A phenylalanine on a loop just beyond a helix is the landmark of this site on a VOC family protein from Cyanophyceae. The neighboring helix mixes nonpolar and charged side chains, and an 86-residue minibinder with three helices lies against it. All structures and binding effects here come from a model, so experiments could tell a different story.

Target sequence, possibly one domain of the protein: MLKRIDHIYLSVSNFSQSETFYDLVMRELGQHKGHKVIAQEPHAHYFGPQFQLTIRPARSAQKHDPYAPGLHHLCFQVETMTDVDLCFEKLRSVGIKVSQPKRYPEYHPEYYAIFFDDPDGIRLEIVAKTAARQALELRWDELKEFLNPLQTLPNTEFHNA

Starting binder: MSKEEVVKIMRKELKLIRKKLKKIRKGAKKGKFNSKAFIAVLEALILLIRFYKKNKKKMTKKERKEFRESFYDIANQLIQLLYSLR

Computed backbone of the complex, before any changes:
Amino acid sequence: MLKRIDHIYLSVSNFSQSETFYDLVMRELGQHKGHKVIAQEPHAHYFGPQFQLTIRPARSAQKHDPYAPGLHHLCFQVETMTDVDLCFEKLRSVGIKVSQPKRYPEYHPEYYAIFFDDPDGIRLEIVAKTAARQALELRWDELKEFLNPLQTLPNTEFHNA
Amino acid sequence: MSKEEVVKIMRKELKLIRKKLKKIRKGAKKGKFNSKAFIAVLEALILLIRFYKKNKKKMTKKERKEFRESFYDIANQLIQLLYSLR
């Protein structure tokens, strides 16, 4: 059974520039840092018990386009709305263009987030965990038995059963 | 507890859960999500699932199907409040 996304690798156009950027962001997210050379290329690993983000050099000059096939954005969850505000203040204080923290009820009722770009235009988001989501996650194993799997959602099966 | 009492409890508690869930959904549409009420509905559903599992031997096949279908419906609505969304 799936536990989590274990890791994500991002290819970056300027490793030194991106390393400076992600050092700032991932420190605010409480991550630890490792560095490794893999296949003669530098890698920066930002890790904790929940997952790992790695940046590495891109091997092409092609620019990132969030509306081309590929990564549209990456979202990190933090514990509280106060954590989102603290991340906002830190990112703004170092000159990173970042959206104002606010609610997005069109996503779900308590959605509270900020949005910003990395040096390559990879879109990033930091969202607060809500008490309602935490409660649901604590009960997930008991609840998931009654969630519709991807393969069994036609209403006719439900009505005919 | 009798078979009749078990089924009566199931139907009564499902009706209460659905009523409270409807109020939460209505408030959420107006930008006013009630987290406390959501958590209370979730906990009531979990307790009722546990009650169902302890007592399902006292139920008919038709009754067990009725209650499992209700659990699917309510669980989906709770999930859609928190996870559907972009």
């Amino acid at each position: 059974m799936l536990k989590r996304i274990d890791h994500i690798y991002l290819s970056v156009s300027n490793f030194s520039q991106s390393e400076t950027f992600y050092d700032l962001v991932m420190r605010e997210l409480g991550q630890h840092k490792g560095h490794k050379v893999i296949a003669q290329e530098p890698h920066a690993h930002y890790f904790g018990p929940q997952f790992q983000l790695t940046i590495r050099p891109a091997r092409s000059a092609q620019k990132h386009d969030p509306y081309a096939p590929g990564l549209h954005h990456l979202c990190f969850q933090v514990e509280t709305m106060t954590d989102v505000d603290l991340c906002f203040e830190k990112l703004r204080s170092v000159g990173i263009k970042v959206s104002q923290p606010k609610r997005y009820p069109e996503y779900h009722p308590e959605y509270y987030a900020i949005f910003f770009d990395d040096p390559d235009g990879i879109r990033l988001e930091i969202v607060a965990k809500t008490a309602a989501r935490q409660a649901l996650e604590l009960r997930w194993d008991e609840l998931k038995e009654f969630l519709n799997p991807l393969q069994t959602l036609p209403n006719t099966e439900f009505h005919n059963a | 507890m009798s078979k009749e009492e078990v089924v009566k409890i199931m139907r009564k508690e499902l009706k209460l859960i659905r009523k409270k869930l409807k109020k939460i959904r209505k408030g959420a549409k107006k930008g006013k999500f009630n987290s406390k009420a959501f958590i209370a509905v979730l906990e009531a559903l979990i307790l009722l699932i546990r009650f169902y599992k302890k007592n399902k031997k006292k139920m008919t096949k038709k009754e067990r199907k009725e209650f499992r279908e209700s659990f699917y419906d309510i669980a989906n609505q709770l999930i859609q409040l928190l996870y559907s969304l972009r």

Each candidate adds substitutions to the incumbent, the best binder so far, and is compared with it. Because substitutions arrive in groups, their individual roles can only be inferred.

The first candidate carries F38N and F71I, and predicted affinity stays about level. In the binder's second helix, Asn38 gives up the packing that phenylalanine had on target Ala132. In the third, Ile71 still meets the landmark, target Phe146, suggesting that an aliphatic side chain can serve there. The starting design remains the incumbent.

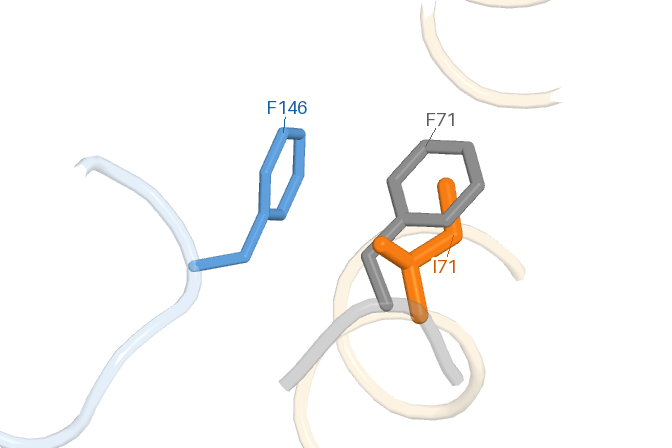
F71I beside target Phe146, with the old side chain gray, the new one orange and target residues blue. Throughout, dashed lines are the polar contacts of just the one model drawn; the text goes by what most predictions agree on, which may be fewer bonds.

Together, F33Y, I46N and K53Y are predicted to weaken binding greatly. The model cannot place this binder reliably, so only the old contacts offer clues. The binder's loop residue Phe33 lay on target Pro109, Glu110 and Ala132, Ile46 on Arg139, Glu142 and Leu143, and Lys53 paired with Glu145. Making a packing residue polar while removing a salt bridge could be costly.

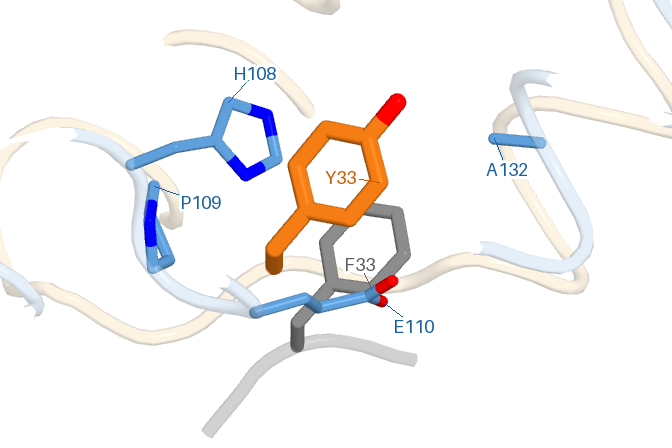
F33Y with target His108, Pro109, Glu110 and Ala132.

With I39F, L42Y and L85F, the binder is far less likely to bind, by the model. Again no trustworthy arrangement emerges. Binder Ile39 and Leu42 sat against the target helix, around Ala132 and Ala135, whereas Leu85 had no lasting contact. Aromatic rings may be too bulky where the helices approach so closely.

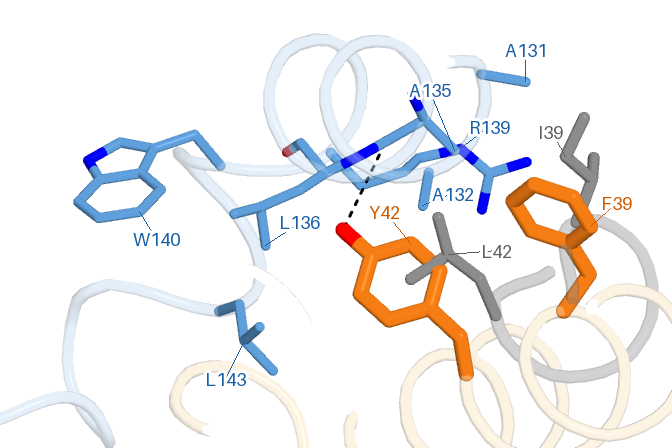
L42Y and I39F along the target helix, including Ala132, Ala135, Leu136 and Arg139.

Next come A28D, K65V and A75W, and predicted affinity falls. Binder Asp28 only grazes target Pro109, where alanine packed, and position 65 stays off the target. Trp75 reaches beyond target Leu143 to Leu136, Trp140 and Leu147, but binder Ile79 loses Leu147. The large ring may displace existing packing as it adds its own.

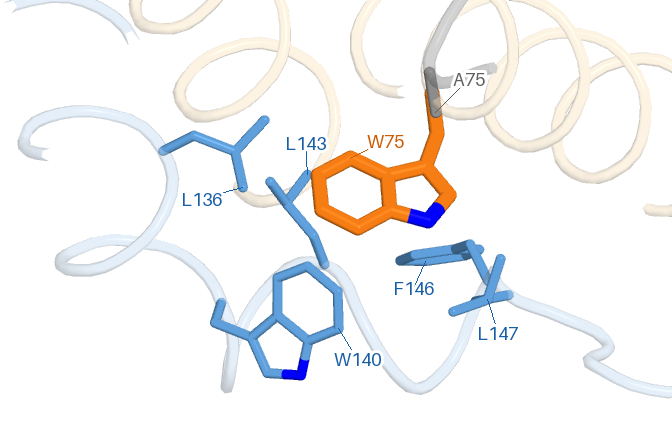
A75W among target Leu136, Trp140, Leu143, Phe146 and Leu147.

The pair F38Y and Y72S is predicted to strengthen binding. Binder Tyr38 keeps the contact with target Ala132. Tyr72 lay on target Phe146 and Leu147; the much smaller serine still touches Phe146 and hydrogen bonds to its backbone. Loops often leave backbone groups available, so a short polar side chain plausibly suits this spot. This candidate becomes the incumbent.

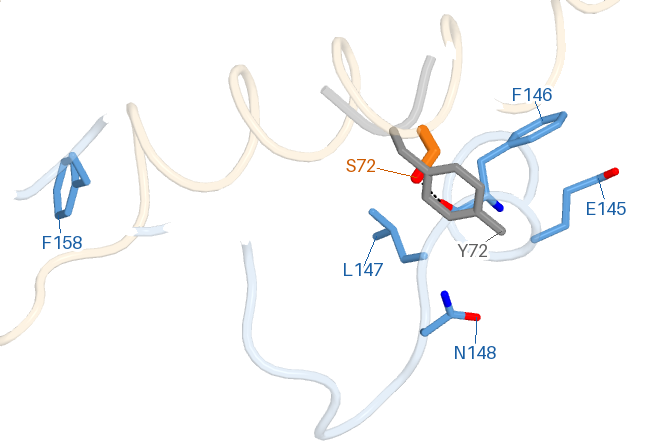
Y72S by the target loop containing Glu145, Phe146 and Leu147.

Adding I46L, Q77A and I79M lowers predicted affinity. Binder Leu46 and Met79 keep the target partners of the isoleucines they replace, and position 77 has no stable contact either way. Binder Ile39 slips off target Ala132, but the contacts offer no clear explanation.

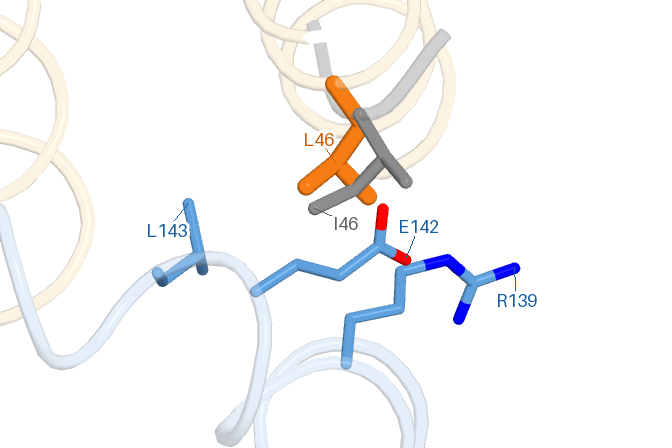
I46L against target Arg139, Glu142 and Leu143.

A28V, L45F and L85F make the binder more likely to bind, by the model. Binder position 28 still only brushes target Pro109, and Phe85 loses leucine's contact with target Phe158. Phe45, however, rests on target Leu143, which Leu45 hardly reached, so the ring may fill a nonpolar gap. All three substitutions pass into the new incumbent.

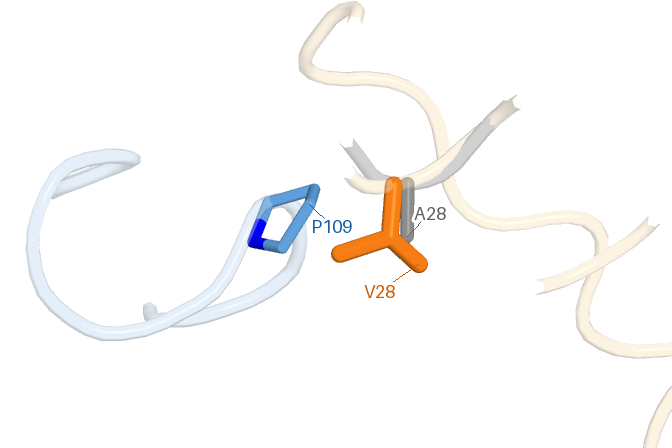
A28V near target Pro109.

When L42Q, E43R and R68H are introduced, predicted affinity drops sharply. Binder Leu42 covered target Ala135, Leu136, Arg139 and Leu143; glutamine hydrogen bonds to Arg139 but abandons both leucines. Arg43 replaces the salt bridge to Arg139 with a like charge. Binder His68 gains packing on target Phe146, apparently too little to offset these losses.

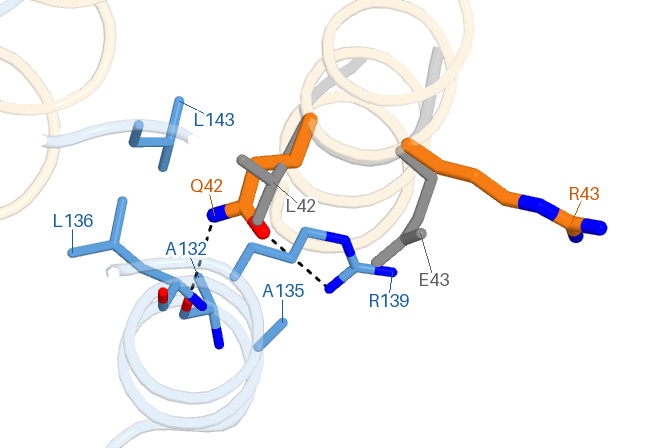
L42Q and E43R facing target Ala135, Leu136, Arg139 and Leu143.

The combination R50H, S72I and L82M is predicted to weaken binding. Binder His50 trades a salt bridge with target Glu142 for a hydrogen bond, though it also removes a positive charge near Arg139. Ile72 touches target Phe146, but its side chain cannot hydrogen bond to the backbone. Met82 keeps leucine's partners, leaving the weakened polar links as the likelier cause.

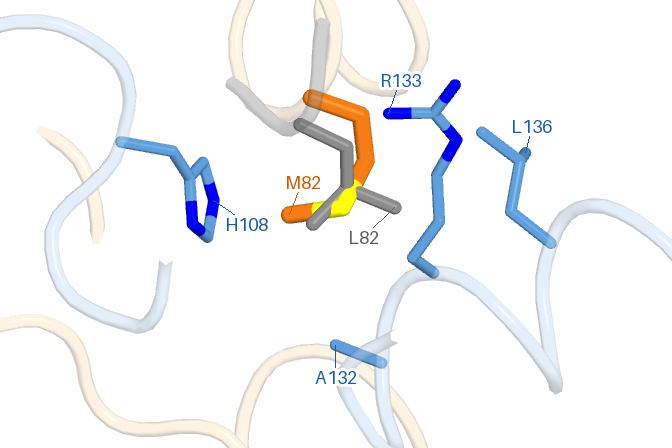
L82M with target His108, Ala132, Arg133 and Leu136.

Predicted affinity falls with F33M, F45I and E69D. Binder Met33 holds the target loop from His108 to Glu110 but loses Ala132, and Ile45 scarcely reaches target Leu143. Position 69 stays clear of the target. The two phenylalanines seem to span distances their replacements cover less well.

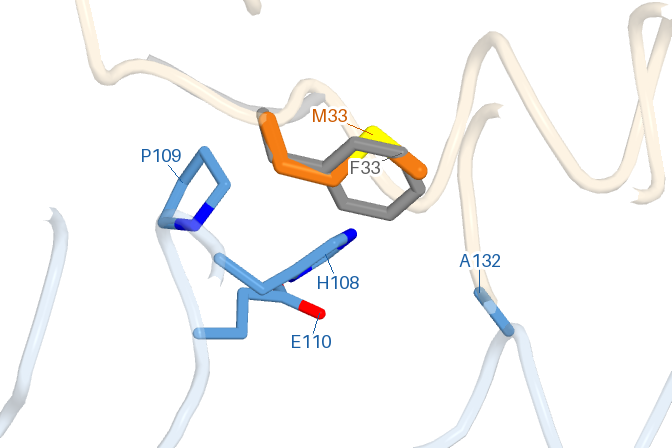
F33M beside target His108, Pro109, Glu110 and Ala132.

A candidate with F45L, I49Q and D73L is less likely to bind, by the model. Binder Leu45 does pack on target Leu143 here, and position 73 makes no lasting contact. Gln49 still meets target Phe146, but offers the ring a polar amide in place of hydrocarbon. That mismatch may matter, as may the loss of binder Ser72's backbone hydrogen bond.

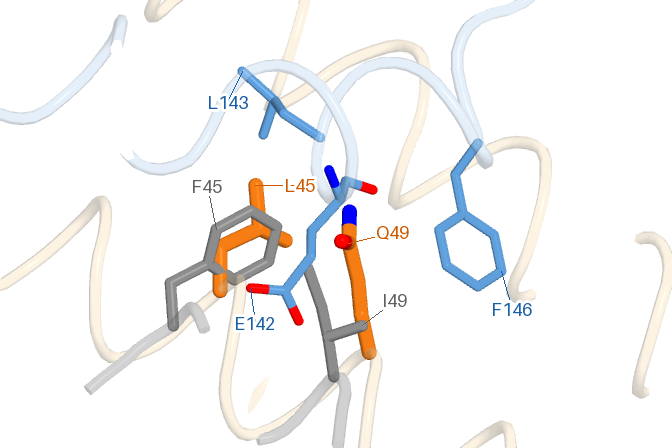
I49Q and F45L near target Glu142, Leu143 and Phe146.

With S35A, E69D and L82A, predicted affinity rises. Binder position 35 remains marginal and 69 remains off the target. Ala82 keeps leucine's contacts with target Ala132, Arg133 and Leu136, while binder Ser84 gains target Tyr111 and Arg86 hydrogen bonds to target His73. The smaller side chain may let the binder's tail settle closer, although binder Ile39 loses its packing. This candidate takes over as incumbent.

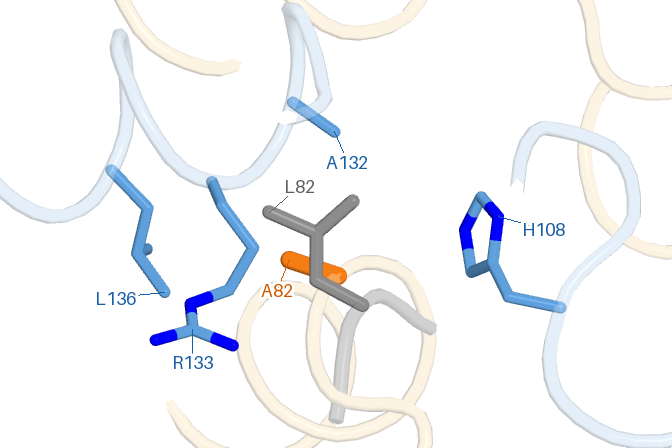
L82A with target His108, Ala132, Arg133 and Leu136.

L42M, S72G and Y83D are predicted to weaken binding. Binder Met42 retains leucine's partners, but Gly72 loses the hydrogen bond to target Phe146. Binder Tyr83 lay across target Arg133, Leu136 and Trp140, and the short, charged aspartate leaves that surface altogether. Either loss could account for the result.

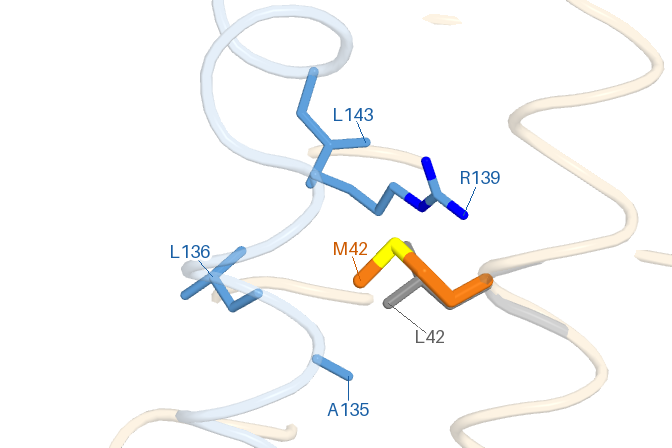
L42M against target Ala135, Leu136, Arg139 and Leu143.

Combining K29H, L42M and S72N leaves predicted affinity essentially unchanged. Binder His29 loses lysine's packing on target Phe158, Met42 still covers target Leu136 and Leu143, and Asn72 preserves the bond to the Phe146 backbone. Methionine thus looks tolerable at 42, which points to the other two substitutions in the previous candidate. The incumbent stays.

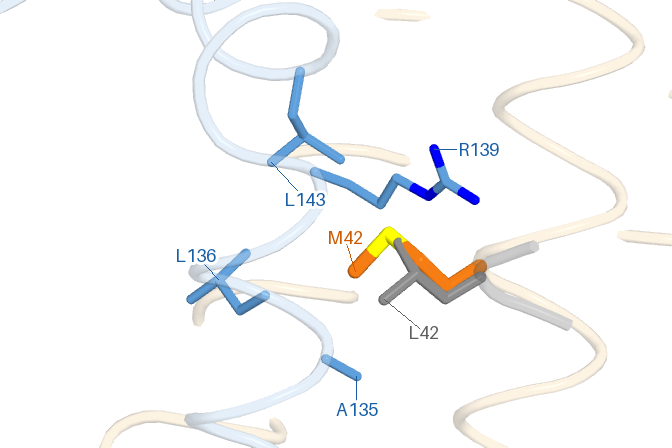
L42M alongside target Ala135, Leu136, Arg139 and Leu143.

R25N, A75V and I79Y leave the binder less likely to bind, by the model. In its first helix, Asn25 touches target Phe158 but loses arginine's hydrogen bond to the His159 backbone. Val75 gains target Phe146, while Tyr79 keeps Leu136 and Trp140 and lets go of Leu147 and Leu153. A flat ring may fit this nonpolar cluster less well than isoleucine.

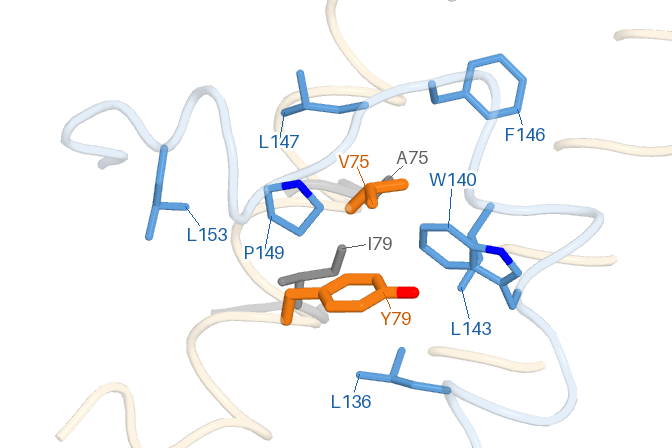
I79Y and A75V among target Leu136, Trp140, Phe146, Leu147 and Leu153.

For I46W, I79V and Q80Y, predicted affinity falls. Binder Trp46 loses target Leu143, and nearby Arg50 loses its salt bridge to Glu142, perhaps through crowding. The shorter Val79 retains only target Leu147. Tyr80 packs on target Leu153 but forfeits glutamine's hydrogen bond to the Pro154 backbone.

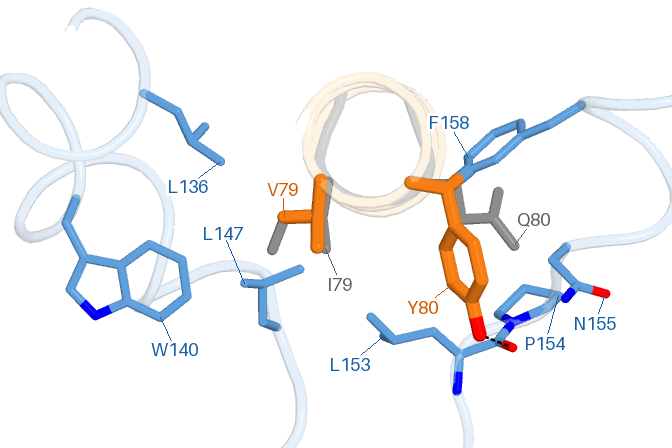
I79V and Q80Y near target Leu136, Trp140, Leu147, Leu153 and Pro154.

The best design overall carries A28V, S35A, F38Y, L45F, E69D, Y72S, L82A and L85F. By the model, it is far more likely to bind than the starting binder, and its interface is predicted with confidence.

Final binder: MSKEEVVKIMRKELKLIRKKLKKIRKGVKKGKFNAKAYIAVLEAFILLIRFYKKNKKKMTKKERKEFRDSFSDIANQLIQLAYSFR

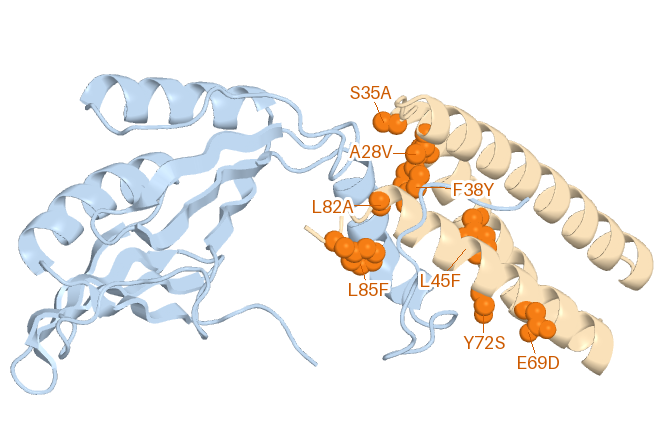
The final complex, with the target pale blue, the binder pale orange and side chains that differ from the start as orange spheres.

Against this target, the predictions favor a fitted nonpolar core over Leu136, Trp140, Leu143, Phe146 and Leu147. The binder supplies it with leucine or methionine at 42, phenylalanine at 45, isoleucine at 46, 49 and 79, a hydrophobic residue at 71 and tyrosine at 83. Binder Phe33 bridges the target's Pro109 loop and Ala132, and alanine is enough at 82.

Around that core, the model favors serine or asparagine at binder position 72 to hydrogen bond to the Phe146 backbone, with Arg25 and Gln80 holding the target backbone farther along. Charges are complementary: binder Glu43 pairs with target Arg139, Arg50 with Glu142, Lys53 and Arg68 with Glu145, and Arg86 with Glu125. Judging from grouped substitutions, the predictions disfavor polar replacements in the core, a positive charge at 43, and large rings at 39, 42, 46, 75 or 79.